# Side-chain replacements in a minibinder against a Trm112 family protein

The target was a Trm112 family protein from the TACK group of archaea. Its binding site combined a short helix and neighbouring loops near the N terminus with a largely hydrophobic loop from later in the chain, bordered by charged residues.

Target sequence: MKYRLMDILACPYDKTFPLTLVVFEEKTYPERTYSGRVPFCELYCSFRKMNIKDMSNPSQEAPCGECIKHEVVNGILYCPTCGRWYPIKDEIPILLPDELRNKKEDDEFLDKFKDKIRELAPEIASKILKQAT

Starting design, a helical minibinder of 80 residues: GIVEDMYEVALSMSSASTEELLKAFSDVLKENGVSDEDAKRIVDKVKKYADDIGKPSKESKGEYNLALANLALSIYYNLQ

The two are predicted to dock like this:
């Protein structure tokens, strides 16, 4: 997943935007270039974790040339309003409604990345991780 | 509802091209009361951002199709 997709993605249940991105693993492509409009994003620059409107000069400050070089491989998207989370698995963000979620797969994903979640996002960890003693 | 219908299309069309899938998404939007004009705007924007999801493999095409459905829904919410 590219960081700039965060300018589109909203919580499927409550439309919260932007979602919170926690990156466990990324891949870098130094050869990628960007020649389009700067800023590419309209509302939120996830790479800088700030709203476009809060940049003094977005056409100079938005890091779209560096941003395009990074691909999120594994991570989570978190809704701060409802507390739901959604995996990014092998570059693909999977925002399923509750009815389509598989608890066993979800628990396996959280267990696999529990240490990264606690390290990178301790407040989120306290809300989504359930520990067996 | 529109959420269930969108994900059902993505699941049932697992072997379809992205272009075929986007046409089916447009039909779901229209059946759920979205104007022809807004359905086209949503699908065109999904097409613009489809490569930002990541590159699907043969094994991950199903997840990729679900991500396209969610992208369509996210854009639909932003038009409200």
């Amino acid at each position: 997943m590219k960081y700039r997709l965060m300018d589109i993605l909203a919580c499927p249940y409550d439309k919260t935007f932007p979602l919170t991105l926690v990156v466990f693993e990324e891949k870098t492509y130094p050869e990628r270039t960007y020649s389009g409009r700067v800023p590419f994003c309209e509302l939120y620059c996830s790479f800088r974790k700030m709203n476009i409107k809060d940049m003094s000069n977005p056409s100079q400050e938005a890091p779209c040339g560096e941003c395009i070089k990074h691909e999120v491989v594994n991570g989570i998207l978190y809704c701060p309003t409802c507390g739901r989370w959604y995996p990014i698995k092998d570059e693909i963000p999977i925002l399923l409604p509750d009815e389509l979620r598989n608890k066993k797969e979800d628990d396996e994903f959280l267990d696999k990345f529990k240490d990264k979640i606690r390290e990178l996002a301790p407040e989120i960890a306290s809300k989504i991780l359930k520990q067996a003693t | 509802g529109i959420v269930e219908d969108m994900y059902e299309v993505a699941l049932s069309m697992s072997s379809a091209s992205t272009e075929e899938l986007l046409k089916a998404f447009s039909d779901v939007l229209k059946e759920n009361g979205v104007s022809d004009e807004d359905a086209k705007r949503i699908v065109d924007k999904v097409k613009k951002y489809a490569d930002d999801i990541g590159k699907p493999s043969k094994e991950s095409k199903g997840e990729y199709n679900l991500a396209l459905a969610n992208l369509a829904l996210s854009i639909y919410y932003n038009l409200q």

All structures and binding outcomes were predicted in silico, not measured. Each mutant was built from, and compared with, the working design, meaning the best design so far. All replacements were in the binder.

## 1. Tyr49→Glu/Ser74→Thr

Tyr49→Glu/Ser74→Thr scored level with the working design and was not kept. In binder helix 3, Tyr49 had rested against target Leu5, Ile8 and Phe40, whereas glutamate reached only Ile8. In helix 4, Thr74 lacked serine's hydrogen bond to the backbone of target Ala10. These losses had no evident cost.

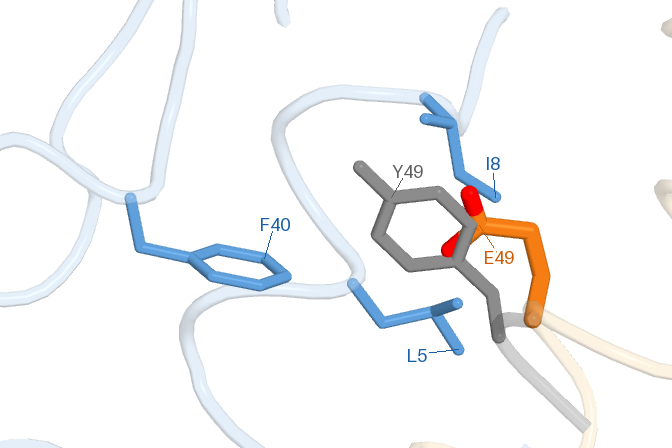
Tyr49→Glu, with the old side chain gray, the new one orange, and target Leu5, Ile8 and Phe40 blue. Only one of the repeated predictions is pictured each time, with dashes for its possible hydrogen bonds; the text counts only contacts that most of the models share.

## 2. Val3→Thr/Ile53→Phe/Glu63→Lys/Tyr77→Phe

Val3→Thr/Ile53→Phe/Glu63→Lys/Tyr77→Phe was predicted to bind worse. Binder loop residue 53 exchanged target Ile92 for Leu5 and Pro93. In helix 4, Lys63 brought a like charge near target Lys89, and Phe77, lacking a hydroxyl, lost the hydrogen bond to the backbone of target Pro12. Any of these may have contributed; position 3 made no lasting contact.

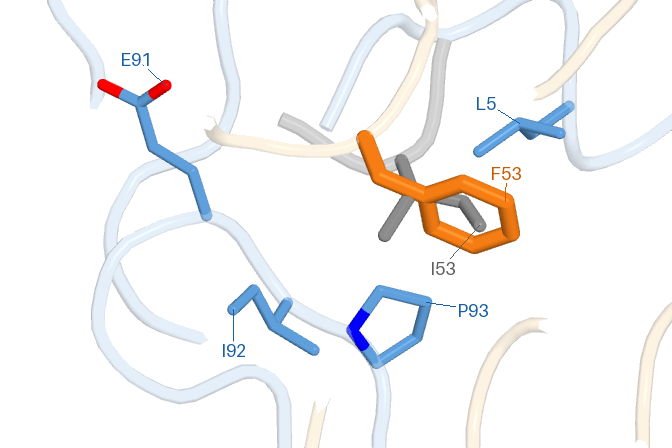
Ile53→Phe beside target Leu5, Ile92 and Pro93.

## 3. Ile53→Tyr/Tyr64→Lys

Ile53→Tyr/Tyr64→Lys scored below the working design. Tyr53 left target Ile92 for Leu5 and Pro93, while Lys64 in helix 4 settled against Ile92. Binder Tyr7 lost its hydrogen bond to target Leu95, and other binder contacts with target Leu5 and Leu9 lapsed, suggesting a disturbed fit.

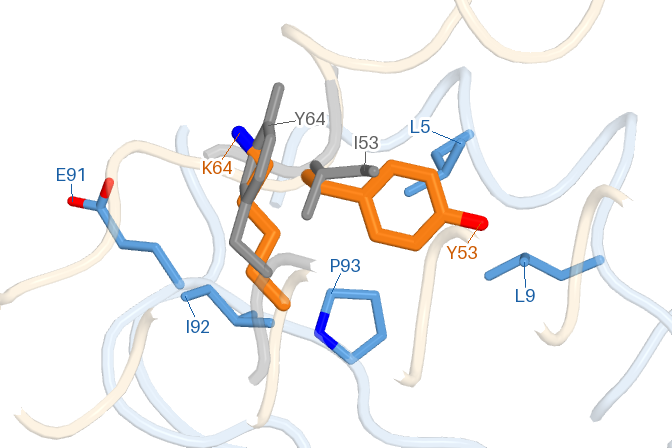
Ile53→Tyr/Tyr64→Lys with target Leu5, Ile92 and Pro93.

## 4. Ala16→Ser/Glu31→Lys/Ile53→Phe/Tyr77→Phe

Predicted affinity was lower for Ala16→Ser/Glu31→Lys/Ile53→Phe/Tyr77→Phe. Binder positions 16 and 31 made no stable contact. The binder docked differently, with Phe53 on target Ile94 and Leu96, and Phe77 moved from target Pro12 and Lys15 to Leu5, Ile8 and Phe40.

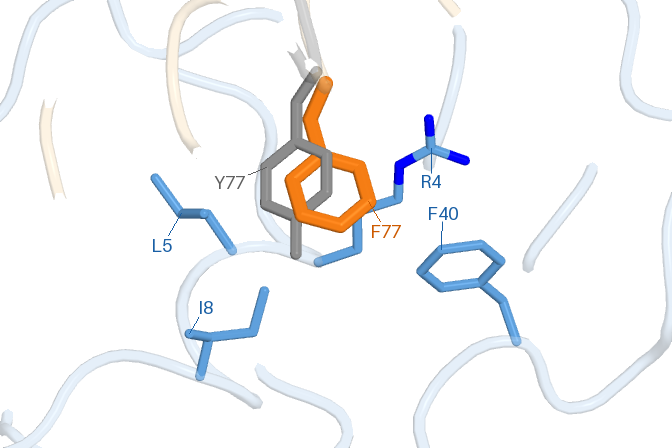
Tyr77→Phe with target Leu5, Ile8 and Phe40, the old binder superposed on the new pose.

## 5. Val3→Thr/Ile53→Phe/Ala67→Ser/Asn70→Glu

Val3→Thr/Ile53→Phe/Ala67→Ser/Asn70→Glu left predicted affinity about unchanged and was not retained. In helix 4, Ser67 added hydrogen bonds to the target backbone at Pro93 and Leu95, while residue 70 shifted from target Leu95 to Pro12. Phe53 met target Leu5 and Pro93, and binder Tyr7 lost its hydrogen bond. Gains and losses may have cancelled.

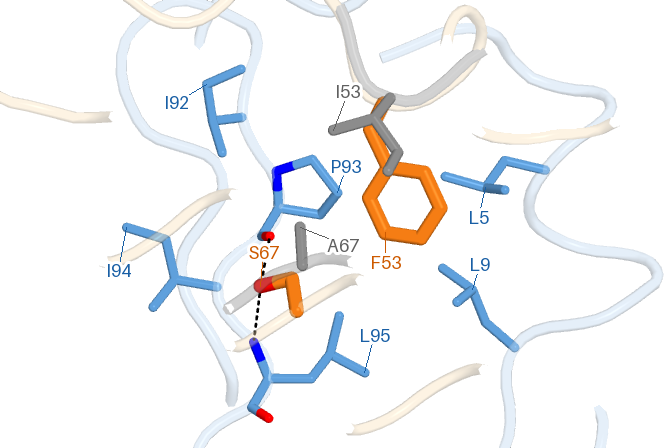
Ile53→Phe/Ala67→Ser near target Leu5, Pro93 and Leu95.

## 6. Gly54→Asn/Glu63→Ile/Tyr64→Met/Ile75→Trp

Gly54→Asn/Glu63→Ile/Tyr64→Met/Ile75→Trp came out far behind in the prediction. No reliable complex emerged, so new contacts could not be assigned. Glu63 had lain against target Ile92 and Ile94, and Ile75 against target Ile8. Crowding by tryptophan or loss of the flexible loop glycine may have mattered.

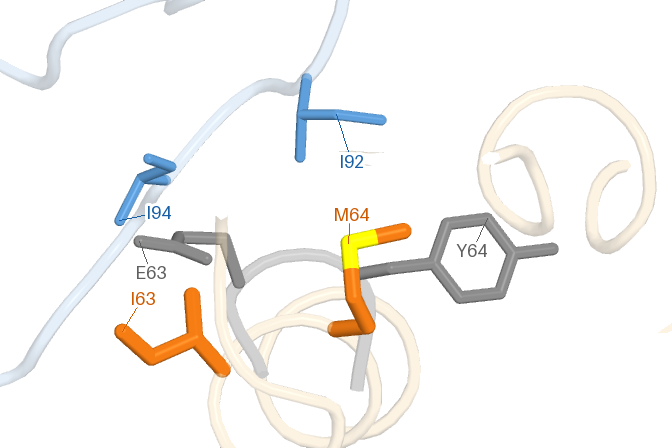
Glu63→Ile/Tyr64→Met with target Ile92 and Ile94.

## 7. Tyr7→Phe/Tyr49→Lys/Ser60→Ile/Glu63→Lys

Tyr7→Phe/Tyr49→Lys/Ser60→Ile/Glu63→Lys was predicted to impair binding severely. Tyr7 in helix 1 had covered target Leu96, Pro97 and Leu100, and Tyr49 and Glu63 had also been in the interface, while Ser60 only grazed target Ile92. None of the new side chains held a consistent contact, which left the cause unresolved.

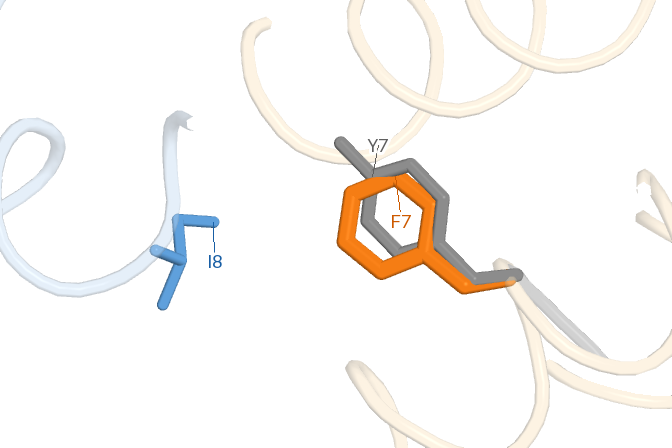
Tyr7→Phe and target Ile8, the old binder superposed on the new pose.

## 8. Asp52→Glu/Ile53→Tyr/Ser74→Leu/Gln80→Tyr

Asp52→Glu/Ile53→Tyr/Ser74→Leu/Gln80→Tyr scored below the working design. Asp52 in helix 3 had formed a salt bridge with target Arg4 and a main-chain hydrogen bond with target Lys2. In an altered pose, the longer Glu52 paired with target Lys89 instead, and Tyr53 met target Leu96. Leu74 touched target Leu9 but lacked serine's hydrogen bond, and Tyr80 remained peripheral.

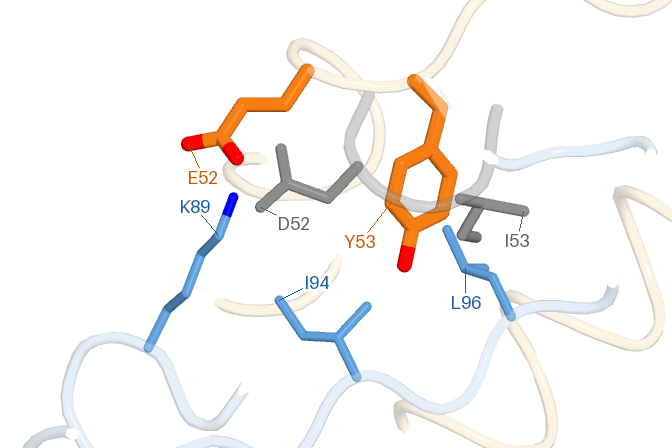
Asp52→Glu/Ile53→Tyr with target Lys89, Ile94 and Leu96, the old binder superposed on the new pose.

## 9. Asp52→Trp/Tyr77→Trp

With Asp52→Trp/Tyr77→Trp, predicted affinity was much lower, and the binder could not be placed with confidence. Bulky rings replaced both the carboxylate facing target Arg4 and the phenol bonded to target Pro12, plausibly removing polar anchors.

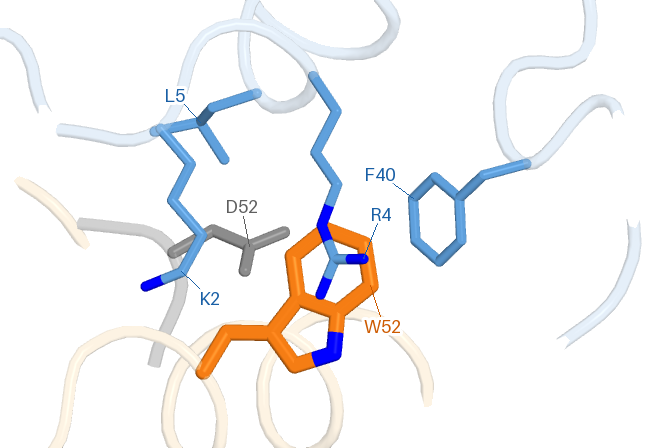
Asp52→Trp near target Lys2, Arg4 and Leu5, the mutant superposed on the earlier pose.

## 10. Tyr7→Phe/Tyr49→Trp/Pro56→His/Ser74→Tyr

Tyr7→Phe/Tyr49→Trp/Pro56→His/Ser74→Tyr scored far below the working design and gave no dependable binding geometry. The small Ser74 had nestled against target Ile8, Leu9 and Ala10, where tyrosine may not have fitted, although its effect was not isolated.

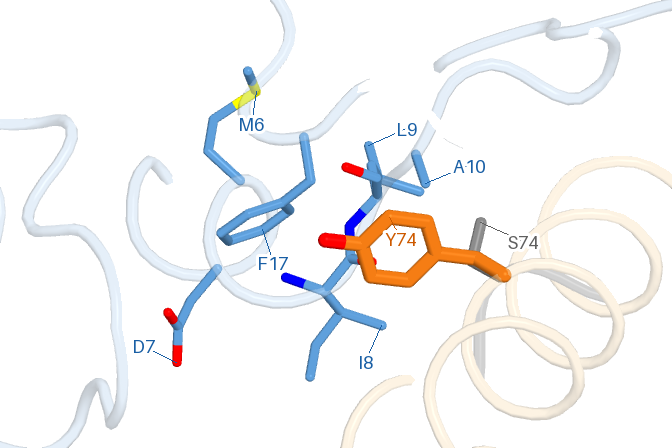
Ser74→Tyr near target Ile8, Leu9 and Ala10, the mutant superposed on the earlier pose.

## 11. Tyr64→Arg/Asn70→Ile

Tyr64→Arg/Asn70→Ile was predicted to bind much worse. The binder was repositioned, taking residue 64 from the edge of target Ile92 to Leu100. Ile70 kept asparagine's contact with target Leu95 and added Leu9. These local contacts did not explain the size of the drop.

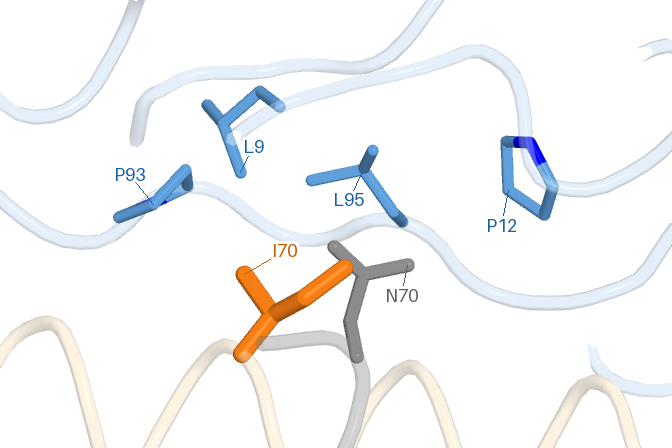
Asn70→Ile among target Leu9, Pro12, Pro93 and Leu95.

## 12. Tyr7→Phe/Asn78→Arg

Tyr7→Phe/Asn78→Arg scored far above the working design and took its place. Asn78 in helix 4 had only brushed target Ile8, whereas the longer arginine hydrogen-bonded to the backbone of target Asp7. Phe7 gave up the bond to target Leu95 but still covered the nonpolar Leu96, Pro97 and Leu100. The new bond was a plausible benefit, though neither replacement was tested alone.

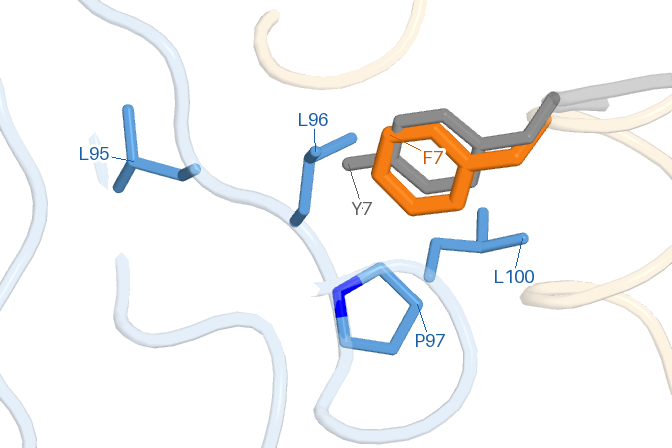
Tyr7→Phe with target Leu95, Leu96, Pro97 and Leu100.

## 13. Phe7→Trp/Ile53→Phe/Glu63→Ile/Asn70→Leu

Predicted affinity was far lower for Phe7→Trp/Ile53→Phe/Glu63→Ile/Asn70→Leu. In the working design, Ile53 and Asn70 had hydrogen-bonded to the target backbone at Met1 and Leu95, respectively. Both bonds disappeared, as did contacts from binder Leu11, Leu66 and Leu71. Trp7 kept the same partners and Ile63 gained target Ile92, but the added hydrophobic surface apparently did not compensate.

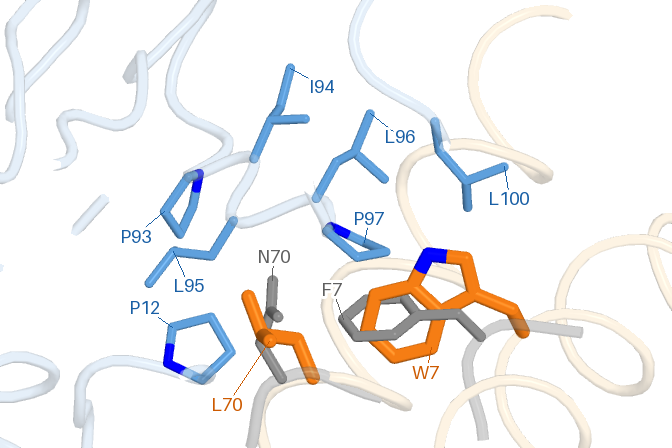
Phe7→Trp/Asn70→Leu beside target Leu95, Leu96, Pro97 and Leu100.

## 14. Glu4→Met/Tyr49→Lys/Glu63→Lys/Leu71→Ile

Glu4→Met/Tyr49→Lys/Glu63→Lys/Leu71→Ile was predicted to improve binding and became the working design. Glu4 in helix 1 had sat near target Glu99; methionine lay against Pro97, Glu99 and Leu100, probably trading repulsion for packing. Lys63 spanned target Ile92 and Ile94, and a main-chain bond from binder Gly54 to target Glu91 appeared as the one to Met1 vanished. Lys49 retained only target Ile8, and Ile71 only target Leu5. Both lysines had also appeared in mutant 7, so the accompanying replacements evidently mattered.

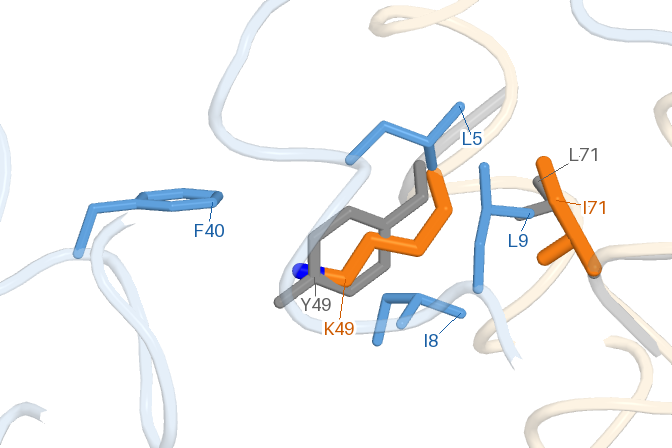
Leu71→Ile/Tyr49→Lys with target Leu5, Ile8, Leu9 and Phe40.

## 15. Val9→Ala/Ser60→Thr

Val9→Ala/Ser60→Thr came out about even in the prediction and was not adopted. Binder position 9 stayed off the interface, and either side chain at 60 merely skimmed target Ile92. Binder Ile53 lost its contact with that residue at no apparent cost.

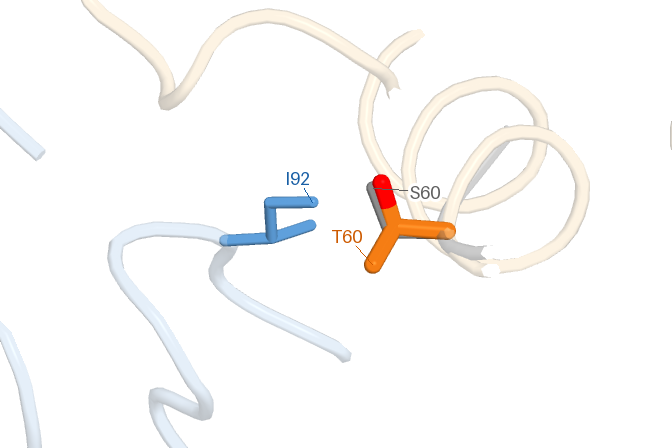
Ser60→Thr beside target Ile92.

## 16. Ser15→Asn/Leu66→Tyr

Ser15→Asn/Leu66→Tyr scored on a par with the working design, which stayed in place. Leu66 in helix 4 had contacted target Leu96. In a different pose, tyrosine lay against target Pro12 and hydrogen-bonded to the Ala10 backbone, perhaps an even exchange. Binder loop position 15 had no regular partner.

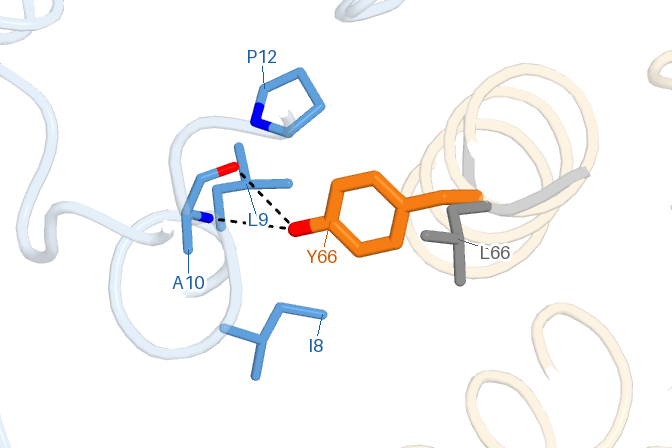
Leu66→Tyr with target Ala10 and Pro12, the old binder superposed on the new pose.

## The final design and the target's preferences

Mutant 14 was the best overall, carrying Glu4→Met/Tyr7→Phe/Tyr49→Lys/Glu63→Lys/Leu71→Ile/Asn78→Arg. It was predicted to bind far better than the starting design, with a confidently modelled interface.

Final sequence: GIVMDMFEVALSMSSASTEELLKAFSDVLKENGVSDEDAKRIVDKVKKKADDIGKPSKESKGKYNLALANIALSIYYRLQ

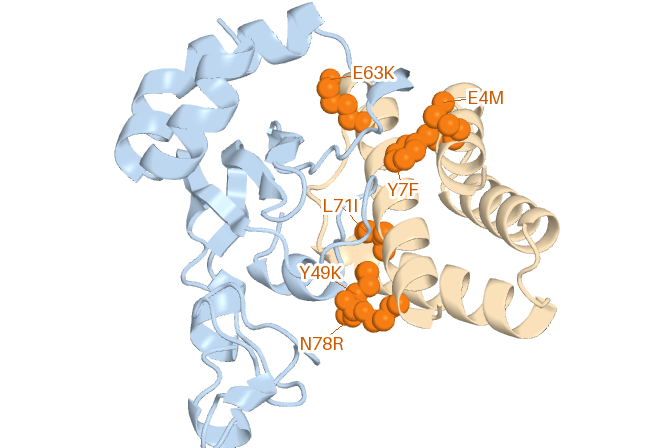
The final complex, with the target pale blue, the binder pale orange, and side chains differing from the start as orange spheres.

The predictions favored nonpolar helix 1 side chains (Val3, Met4, Phe7 and Leu11) over the patch formed by target Leu96, Pro97 and Leu100, with no acid facing Glu99. Along helix 4, they favored packing by Lys63, Leu66, Ala67 and Ile71, together with hydrogen-bond donors: Asn70, Ser74, Tyr77 and Arg78 reached the target backbone at Leu95, Ala10, Pro12 and Asp7, respectively. Arg78 also lay against target Phe17 and Leu43. The short, acidic binder Asp52 paired with target Arg4, while binder Ile53 and Gly54 engaged target Ile92 and Glu91. Binder position 49 did not require a ring.

The predictions disfavored larger residues at binder position 52, bulky ones at 74, aliphatic ones at 70, and loss of Tyr77. Aromatic residues at 53 never accompanied a gain. Because every mutant combined several replacements, these preferences remained inferences rather than isolated effects.